# A nanobody against bacterial ribonuclease P protein

The target was the protein component of bacterial ribonuclease P.

Target sequence: MKNSITNKDFKKVLFSSKSLHVRDLLFYYDNQQSSSGISFIVSRKCGKAVLRNKFKRRCRSLYQKLYKNHSIKSAIIVKPLEPLDNNYSWNELSRSFELFYSKLSA

Starting nanobody, numbered sequentially like the target: QVQLVESGGGLVQAGGSLRLSCAASGSIADIDVNGWYRQAPGKQRELVAAISRDGMTLYADSVKGRFTLSRDNAKNTVYLQMNSLKPEDTAVYYCNVRDYERYWGQGTQVTVSS

This is the structural model for those sequences.
């Protein structure tokens, strides 16, 4: 399964797709069946590189798990709305992804 | 809350040029995308051109090569240089920014006479 999106698909998701605000995350998404994958808008003001990379790694893992379990194909871009820290729990991130897919399926 | 002011529209003959401006003010901390949409009478609003925070651009196929986006970050303003205008470009042009939400300007009329 392709885990990252192409530059063309990133532009398509960012510029013309829908968005959902779920807890402390913003998801840009595109329901078109031409592609899938996850990308990120995580600026340096959100945290140091190690925190940003940990966030991205955990989000990719959740995307793969939930993508396989949902009928809707979607390329997404994930943007954290609050600074990242060492205490941001896996369970909170997992819950945000579940809520996103729940709202997307409704 | 974000406020957008468009300017630069008007009447121009086919083949001519116009330059649109969109100035953003208010709570503009992290604009991800700034761009232009247009709506002709009886048609749906469509994306014309957009620029991301990192400078990536997207143009509608119908305007590629004729329209150029640019940005002045110090003024929080984007510009749309529209060259080789055609009657088909006649529309109300709306500035749009995307942050947590979408914000729209009031629109500026562009009319291209043949």
């Amino acid at each position: 399964m392709k885990n990252s999106i192409t530059n063309k698909d990133f532009k398509k998701v960012l510029f013309s797709s829908k968005s959902l605000h779920v807890r402390d995350l913003l998801f840009y998404y595109d329901n078109q069946q031409s592609s899938s994958g996850i990308s990120f808008i995580v600026s340096r003001k959100c945290g140091k590189a190690v925190l940003r990379n940990k966030f991205k790694r955990r989000c990719r893992s959740l995307y793969q798990k939930l993508y396989k379990n949902h009928s809707i194909k979607s390329a997404i871009i994930v943007k954290p709305l609050e600074p990242l820290d060492n205490n941001y729990s896996w369970n909170e991130l997992s819950r945000s992804f579940e809520l996103f897919y729940s709202k997307l399926s409704a | 809350q974000v406020q957008l002011v468009e300017s630069g529209g008007g009447l121009v003959q086919a083949g001519g040029s116009l330059r649109l401006s969109c100035a953003a003010s208010g709570s503009i901390a992290d604009i991800d995308v700034n761009g232009w949409y247009r709506q002709a009478p009886g048609k749906q609003r469509e994306l014309v051109a957009a620029i991301s925070r990192d400078g990536m651009t997207l143009y509608a196929d119908s305007v590629k090569g004729r329209f150029t986006l640019s940005r002045d970050n110090a003024k929080n303003t984007v510009y749309l240089q529209m060259n080789s205008l055609k009657p088909e470009d006649t529309a109300v042009y709306y500035c749009n920014v995307r942050d947590y939400e979408r914000y729209w300007g009031q629109g500026t009329q562009v009319t291209v006479s043949s």

All structures and binding effects described here were inferred by computation, not observed in experiments.

## The three loops and the target surface

The first mutant was D30P+I51N+Y100F. In CDR1, D30 formed a salt bridge with target K45 and a backbone hydrogen bond to K79; I51 in CDR2 grazed target F15, and Y100 in CDR3 lay against target L81. The mutant was predicted to bind worse than the start and had no reliable pose. Proline removes both a charge and a backbone NH, making D30P a plausible but unproven culprit.

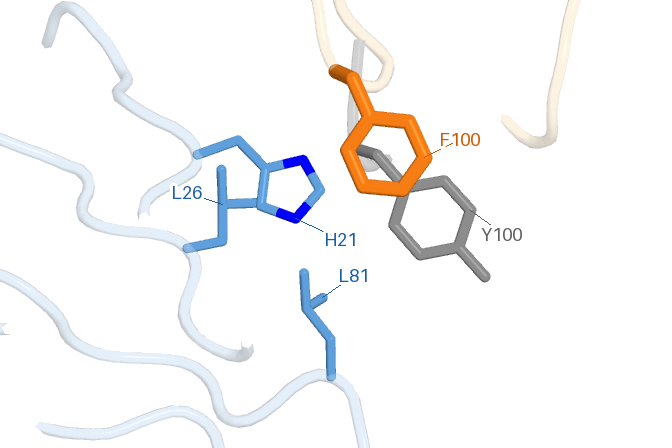
Y100F near target H21, L26 and L81, with the old side chain gray, the new one orange and target residues blue. Throughout, dashed lines are the polar contacts of just the one model drawn; the text follows the consensus of the predictions, so the two can differ.

In D32L+V33P+I51M, the binder gave up D32, which hydrogen-bonded to target Y28 and paired with K79, and V33, which rested on target L14 and F15, along with the peripheral I51. It underperformed in silico, and its placement was uncertain. Leucine cannot supply aspartate's polar bonds, and proline may have distorted the loop.

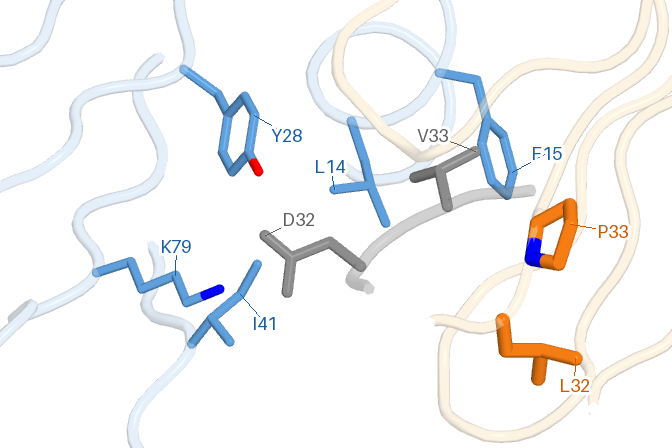
D32L+V33P, overlaid on the earlier pose, with target L14, F15, Y28 and K79.

S52G+Y100W altered a serine touching target F15 and the tyrosine on target L81. Binding was predicted to be worse, with no dependable model of the complex. A looser CDR2 or an oversized ring could have been responsible.

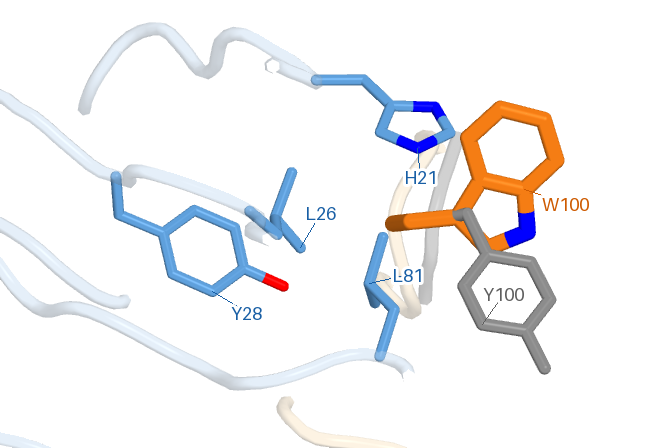
Y100W beside target H21, L26, Y28 and L81.

## CDR3 and the target's strands

D99R+Y100E+R102T reworked CDR3. D99 had made a backbone hydrogen bond to target Y28 and a salt bridge with K79, Y100 had covered L81, and R102 had brushed F15 and S17. The combination was predicted to be advantageous and became the working design. R99 only skimmed target L26 and Y28, E100 still lay on L81, and T102 made no lasting contact, while binder L58 picked up target K11. These contacts did not explain the gain, though they suggested that the D99 salt bridge was dispensable.

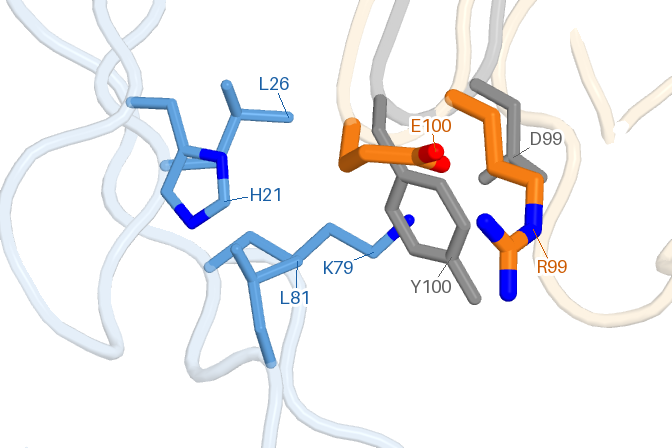
Y100E+D99R with target H21, L26, K79 and L81.

R99S+E100Y then replaced the arginine skimming target L26 and Y28 and restored tyrosine over L81. It was predicted to be tolerated, with no real change, and was not adopted. Both new residues touched what their predecessors had. The earlier gain therefore probably owed more to losing D99 or to R102T than to R99 or E100 themselves.

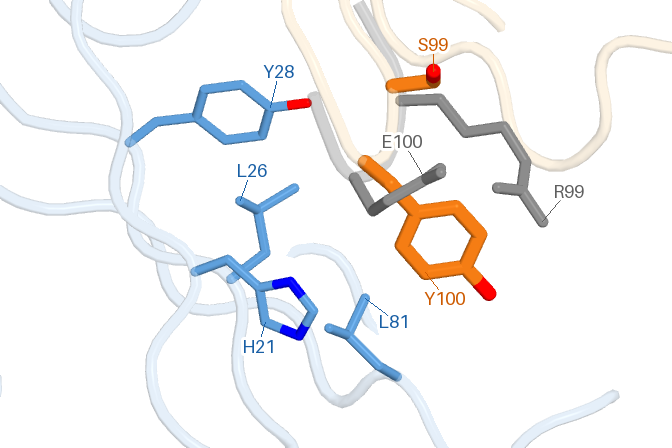
E100Y+R99S with target H21, L26, Y28 and L81.

The next mutant, V33S+S52G+R99A, trimmed the valine on target L14 and F15, the serine on F15 and the arginine near Y28. It performed about as well in silico, so the working design stayed. S33 kept valine's partners, G52 made only glancing contact, and A99 formed a backbone hydrogen bond to target Y28. Binder D32 also reached target I41, while binder Y37 and R98 bonded to the backbone of target F15 and V13, respectively. Small side chains appeared acceptable at all three sites.

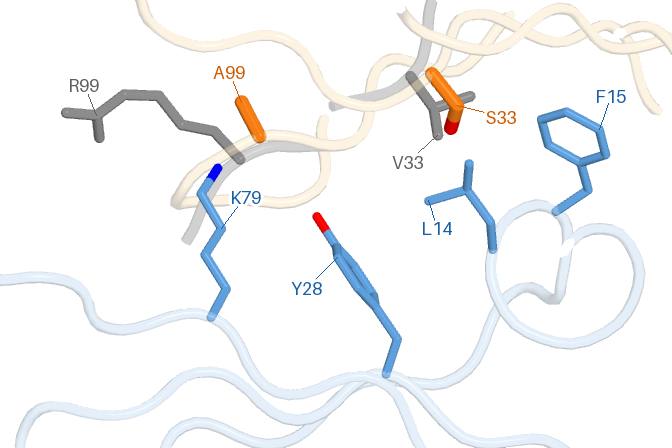
V33S+R99A with target L14, F15, Y28 and K79.

## CDR2 and the helix carrying F15

A50I+I51Y+M56Q changed the alanine against target F15, the isoleucine at its edge and the methionine spanning target F10, K11 and F15. It was predicted to be severely damaging, and no trustworthy pose emerged. The larger residues may have crowded F15, while glutamine offered a polar tip to a largely greasy patch.

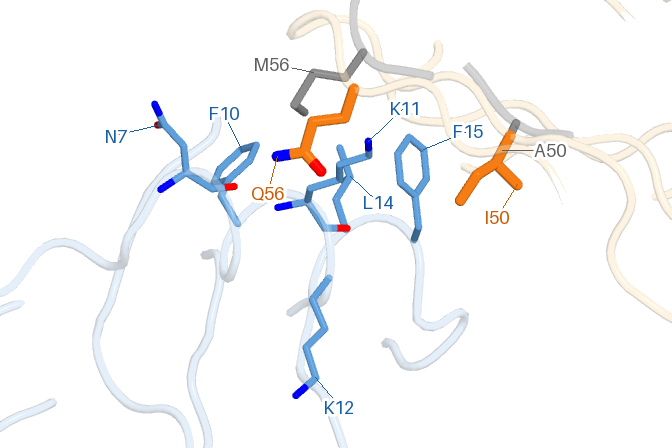
M56Q+A50I, overlaid on the earlier pose, with target F10, K11, L14 and F15.

In A50P+L58R+E100D, the outgoing residues touched target F15 (A50), K11 and F15 (L58), and L81 (E100). This mutant underperformed badly in silico and lacked a settled binding mode. Arginine would bring positive charge beside target K11, and proline could disrupt the strand leading into CDR2.

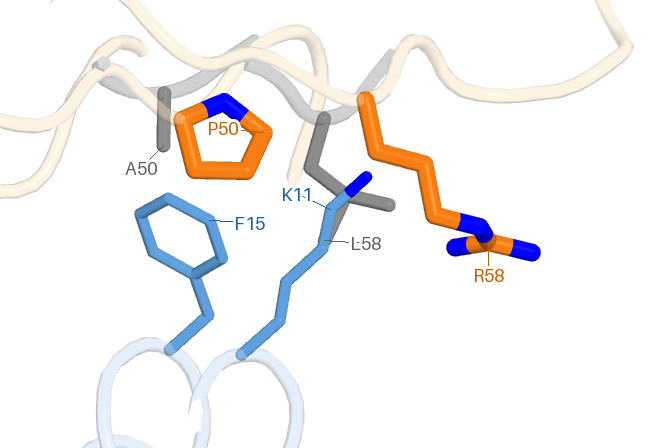
L58R+A50P, overlaid on the earlier pose, with target K11 and F15.

D32F+T57S+L58I combined an aromatic replacement for the aspartate on target Y28 and K79 with milder swaps at T57, backbone-bonded to target K11, and L58, on K11 and F15. Predicted binding was much worse, and the complex could not be modelled reliably. Losing the carboxylate seemed the likeliest cause, although isoleucine's branching might also have mattered.

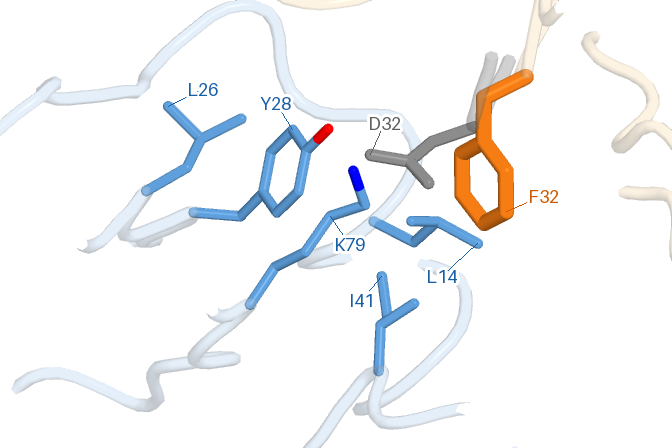
D32F among target L14, L26, Y28, I41 and K79.

## CDR1, position 98 and the surface around Y28

A29L+D30K+D32G changed A29, which had no persistent target contact, and both aspartates facing target K45 and K79. The swaps were predicted to be highly damaging, leaving the pose undetermined. An acidic loop had become basic opposite lysines, so repulsion was a reasonable explanation.

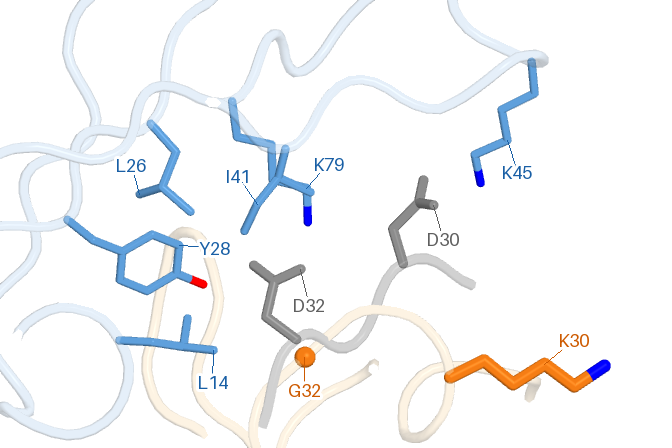
D32G+D30K, overlaid on the earlier pose, with target Y28, I41, K45 and K79.

A29Y+D32I+R98N again altered the noncontacting A29 and the aspartate on target Y28 and K79. It also shortened R98, which lay on target S17 and Y28 and hydrogen-bonded to the backbone of L14 and K18. The mutant fell far behind in silico, with no convincing pose. This fitted a need for D32, though asparagine may also have covered arginine's site poorly.

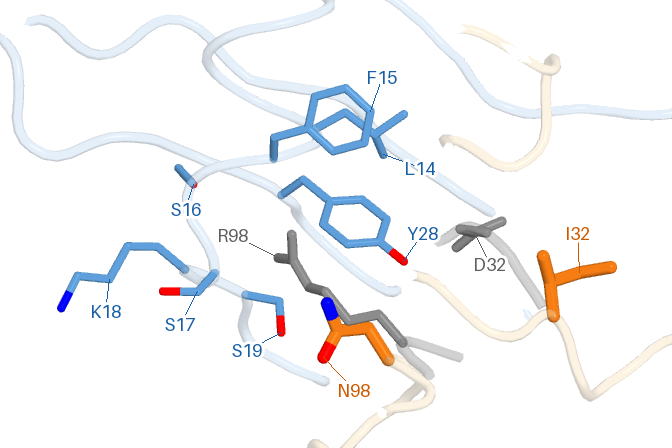
R98N+D32I, overlaid on the earlier pose, with target L14, S17, K18 and Y28.

V33A+R98L shrank the valine on target L14 and F15 and exchanged that same arginine, with its backbone partners, for leucine. It was predicted to bind much better and became the working design. A33 retained valine's contacts, and L98 nestled against target L14, S17 and Y28. Binder D30 gained a salt bridge with target K79, D32 reached target I41, and framework Y37 bonded to the backbone of target F15.

Leucine probably suited this largely nonpolar site better than a charge did. A smaller residue at 33 may also have let the surfaces close, since the I41 and Y37 contacts had appeared in the V33S mutant too. Neither swap was tested alone.

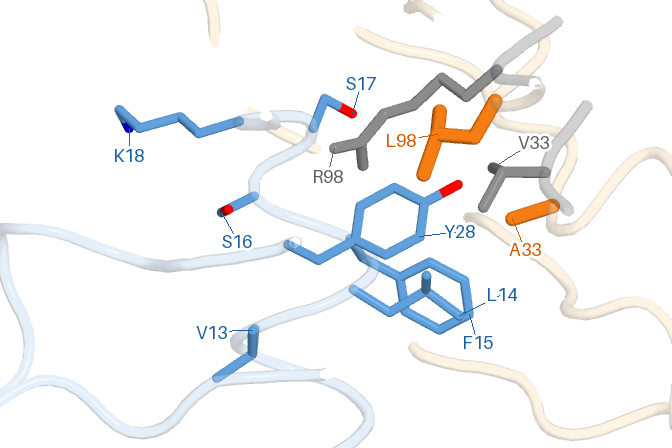
R98L+V33A with target L14, F15, S17, K18 and Y28.

D30G+D32G+A33H removed both aspartates paired with target K79 and enlarged the alanine on target L14 and F15. It was predicted to bind far worse and could not be placed with confidence. Lost charge pairing, a floppier loop and crowding by histidine could all have contributed.

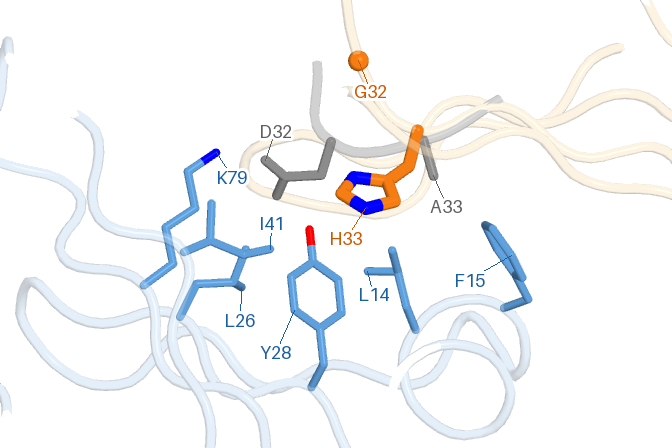
D32G+A33H, overlaid on the earlier pose, with target L14, F15, Y28 and K79.

D32E+R53K+L98D lengthened the acid on target Y28, I41 and K79, exchanged an arginine close to the like-charged target K45 and K79, and replaced the leucine on target L14, S17 and Y28. It underperformed sharply in silico, without a credible pose. Burying aspartate at 98 would be costly, so the result did not establish whether glutamate could serve at 32.

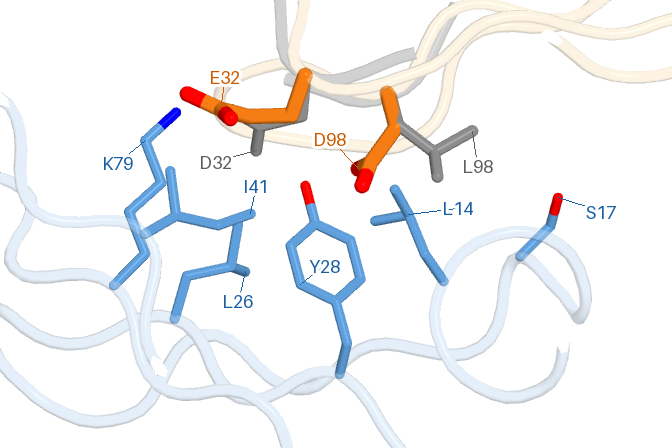
D32E+L98D, overlaid on the earlier pose, with target L14, S17, Y28 and K79.

In D30S+L98W+E100R, the swaps fell on a partner of target K79, the leucine beside target Y28, and a glutamate now just grazing target H21, L26 and L81. Together they were predicted to be very damaging, and the binding mode was unresolved. Tryptophan may have overfilled leucine's site, while the other swaps made the binder more positive against a basic target.

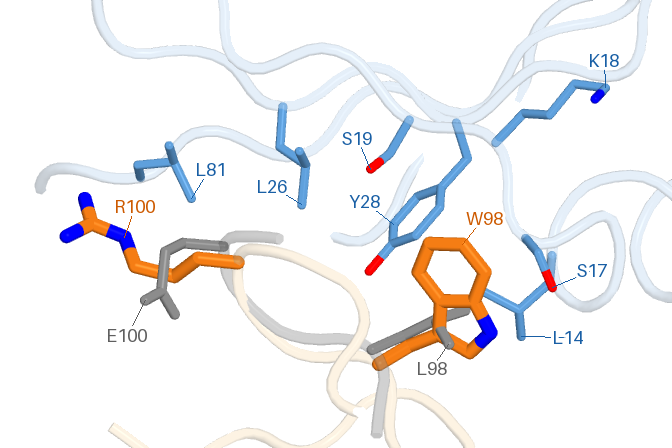
L98W+E100R with target L14, S17, L26, Y28 and L81.

## The edges near F10 and S17

N34M+M56L+E101R changed N34, which had no stable target contact, M56, on target F10 and K11, and E101, which brushed target S19. It outperformed the working design in silico and replaced it. Each new residue kept essentially the old contact pattern, leaving the gain unexplained. Leucine may have fitted F10 better, or M34 may have helped the nanobody's own packing.

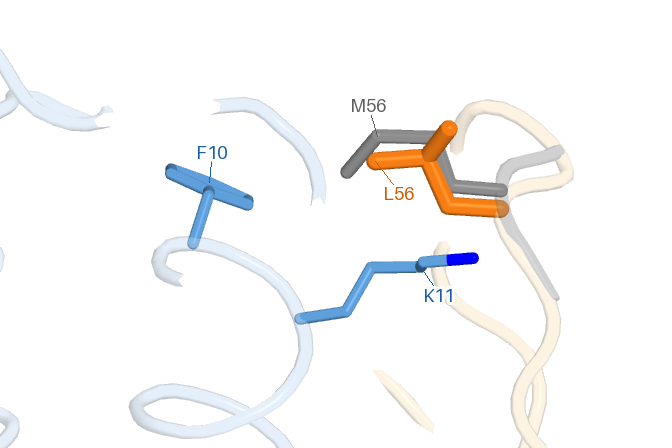
M56L against target F10 and K11.

E100R+T102R replaced the glutamate on target L81 and a threonine that by now hydrogen-bonded to the backbone of target S17. The pair was predicted to bind much worse. R100 did make backbone hydrogen bonds to target S19 and Y28 and lay on L26, while R102 rested on target F15 and bonded to the backbone of L14, F15 and S17. However, binder Y37, N96 and L98 lost their hold on target S17, and binder R53 came close to the like-charged target K79. The new bonds apparently did not repay the disrupted contacts and added positive charge.

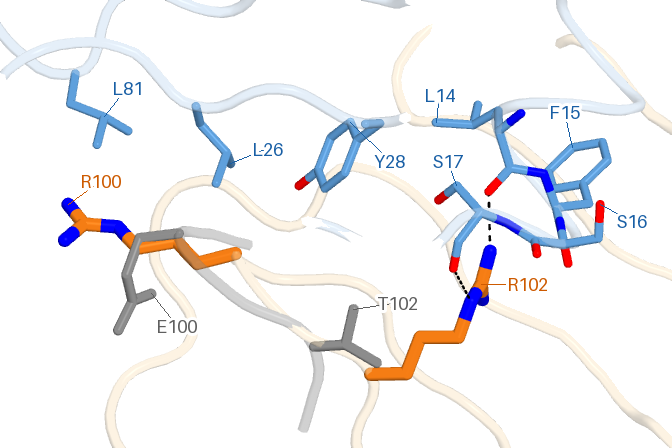
T102R+E100R with target L14, F15, S17, L26, Y28 and L81.

## The whole interface

The best design carried V33A+N34M+M56L+R98L+D99R+Y100E+E101R+R102T. It was predicted to bind much better than the start, with a confidently modelled interface.

Final sequence: QVQLVESGGGLVQAGGSLRLSCAASGSIADIDAMGWYRQAPGKQRELVAAISRDGLTLYADSVKGRFTLSRDNAKNTVYLQMNSLKPEDTAVYYCNVLRERTYWGQGTQVTVSS

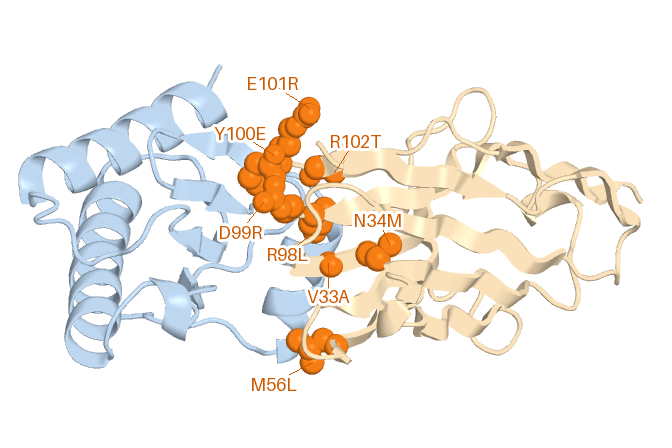
The final complex, with the target pale blue, the binder pale orange and side chains that differ from the start shown as orange spheres.

The predictions favored aspartates at binder positions 30 and 32, facing target K45 and K79, with D32 also bonding to Y28. Every mutant that changed either did worse, though always alongside other swaps. Around target F10, K11, L14 and F15, they favored small residues at binder 33, 50 and 52 and leucines at 56 and 58, with T57 providing a backbone bond. Binder 98 was best served by a medium-sized hydrophobe against target L14 and Y28, while binder Y37, N96, T102 and W104 gathered around target S17.

Binder 99 accepted several side chains, and 100 took glutamate or tyrosine. The predictions argued against prolines in CDR1 and CDR2, bulk beside target F15, charge or a large ring at binder 98, and arginines introduced together at 100 and 102. Positive charge was accommodated at the lightly engaged binder positions 99 and 101, but appeared best kept away from the target's lysines.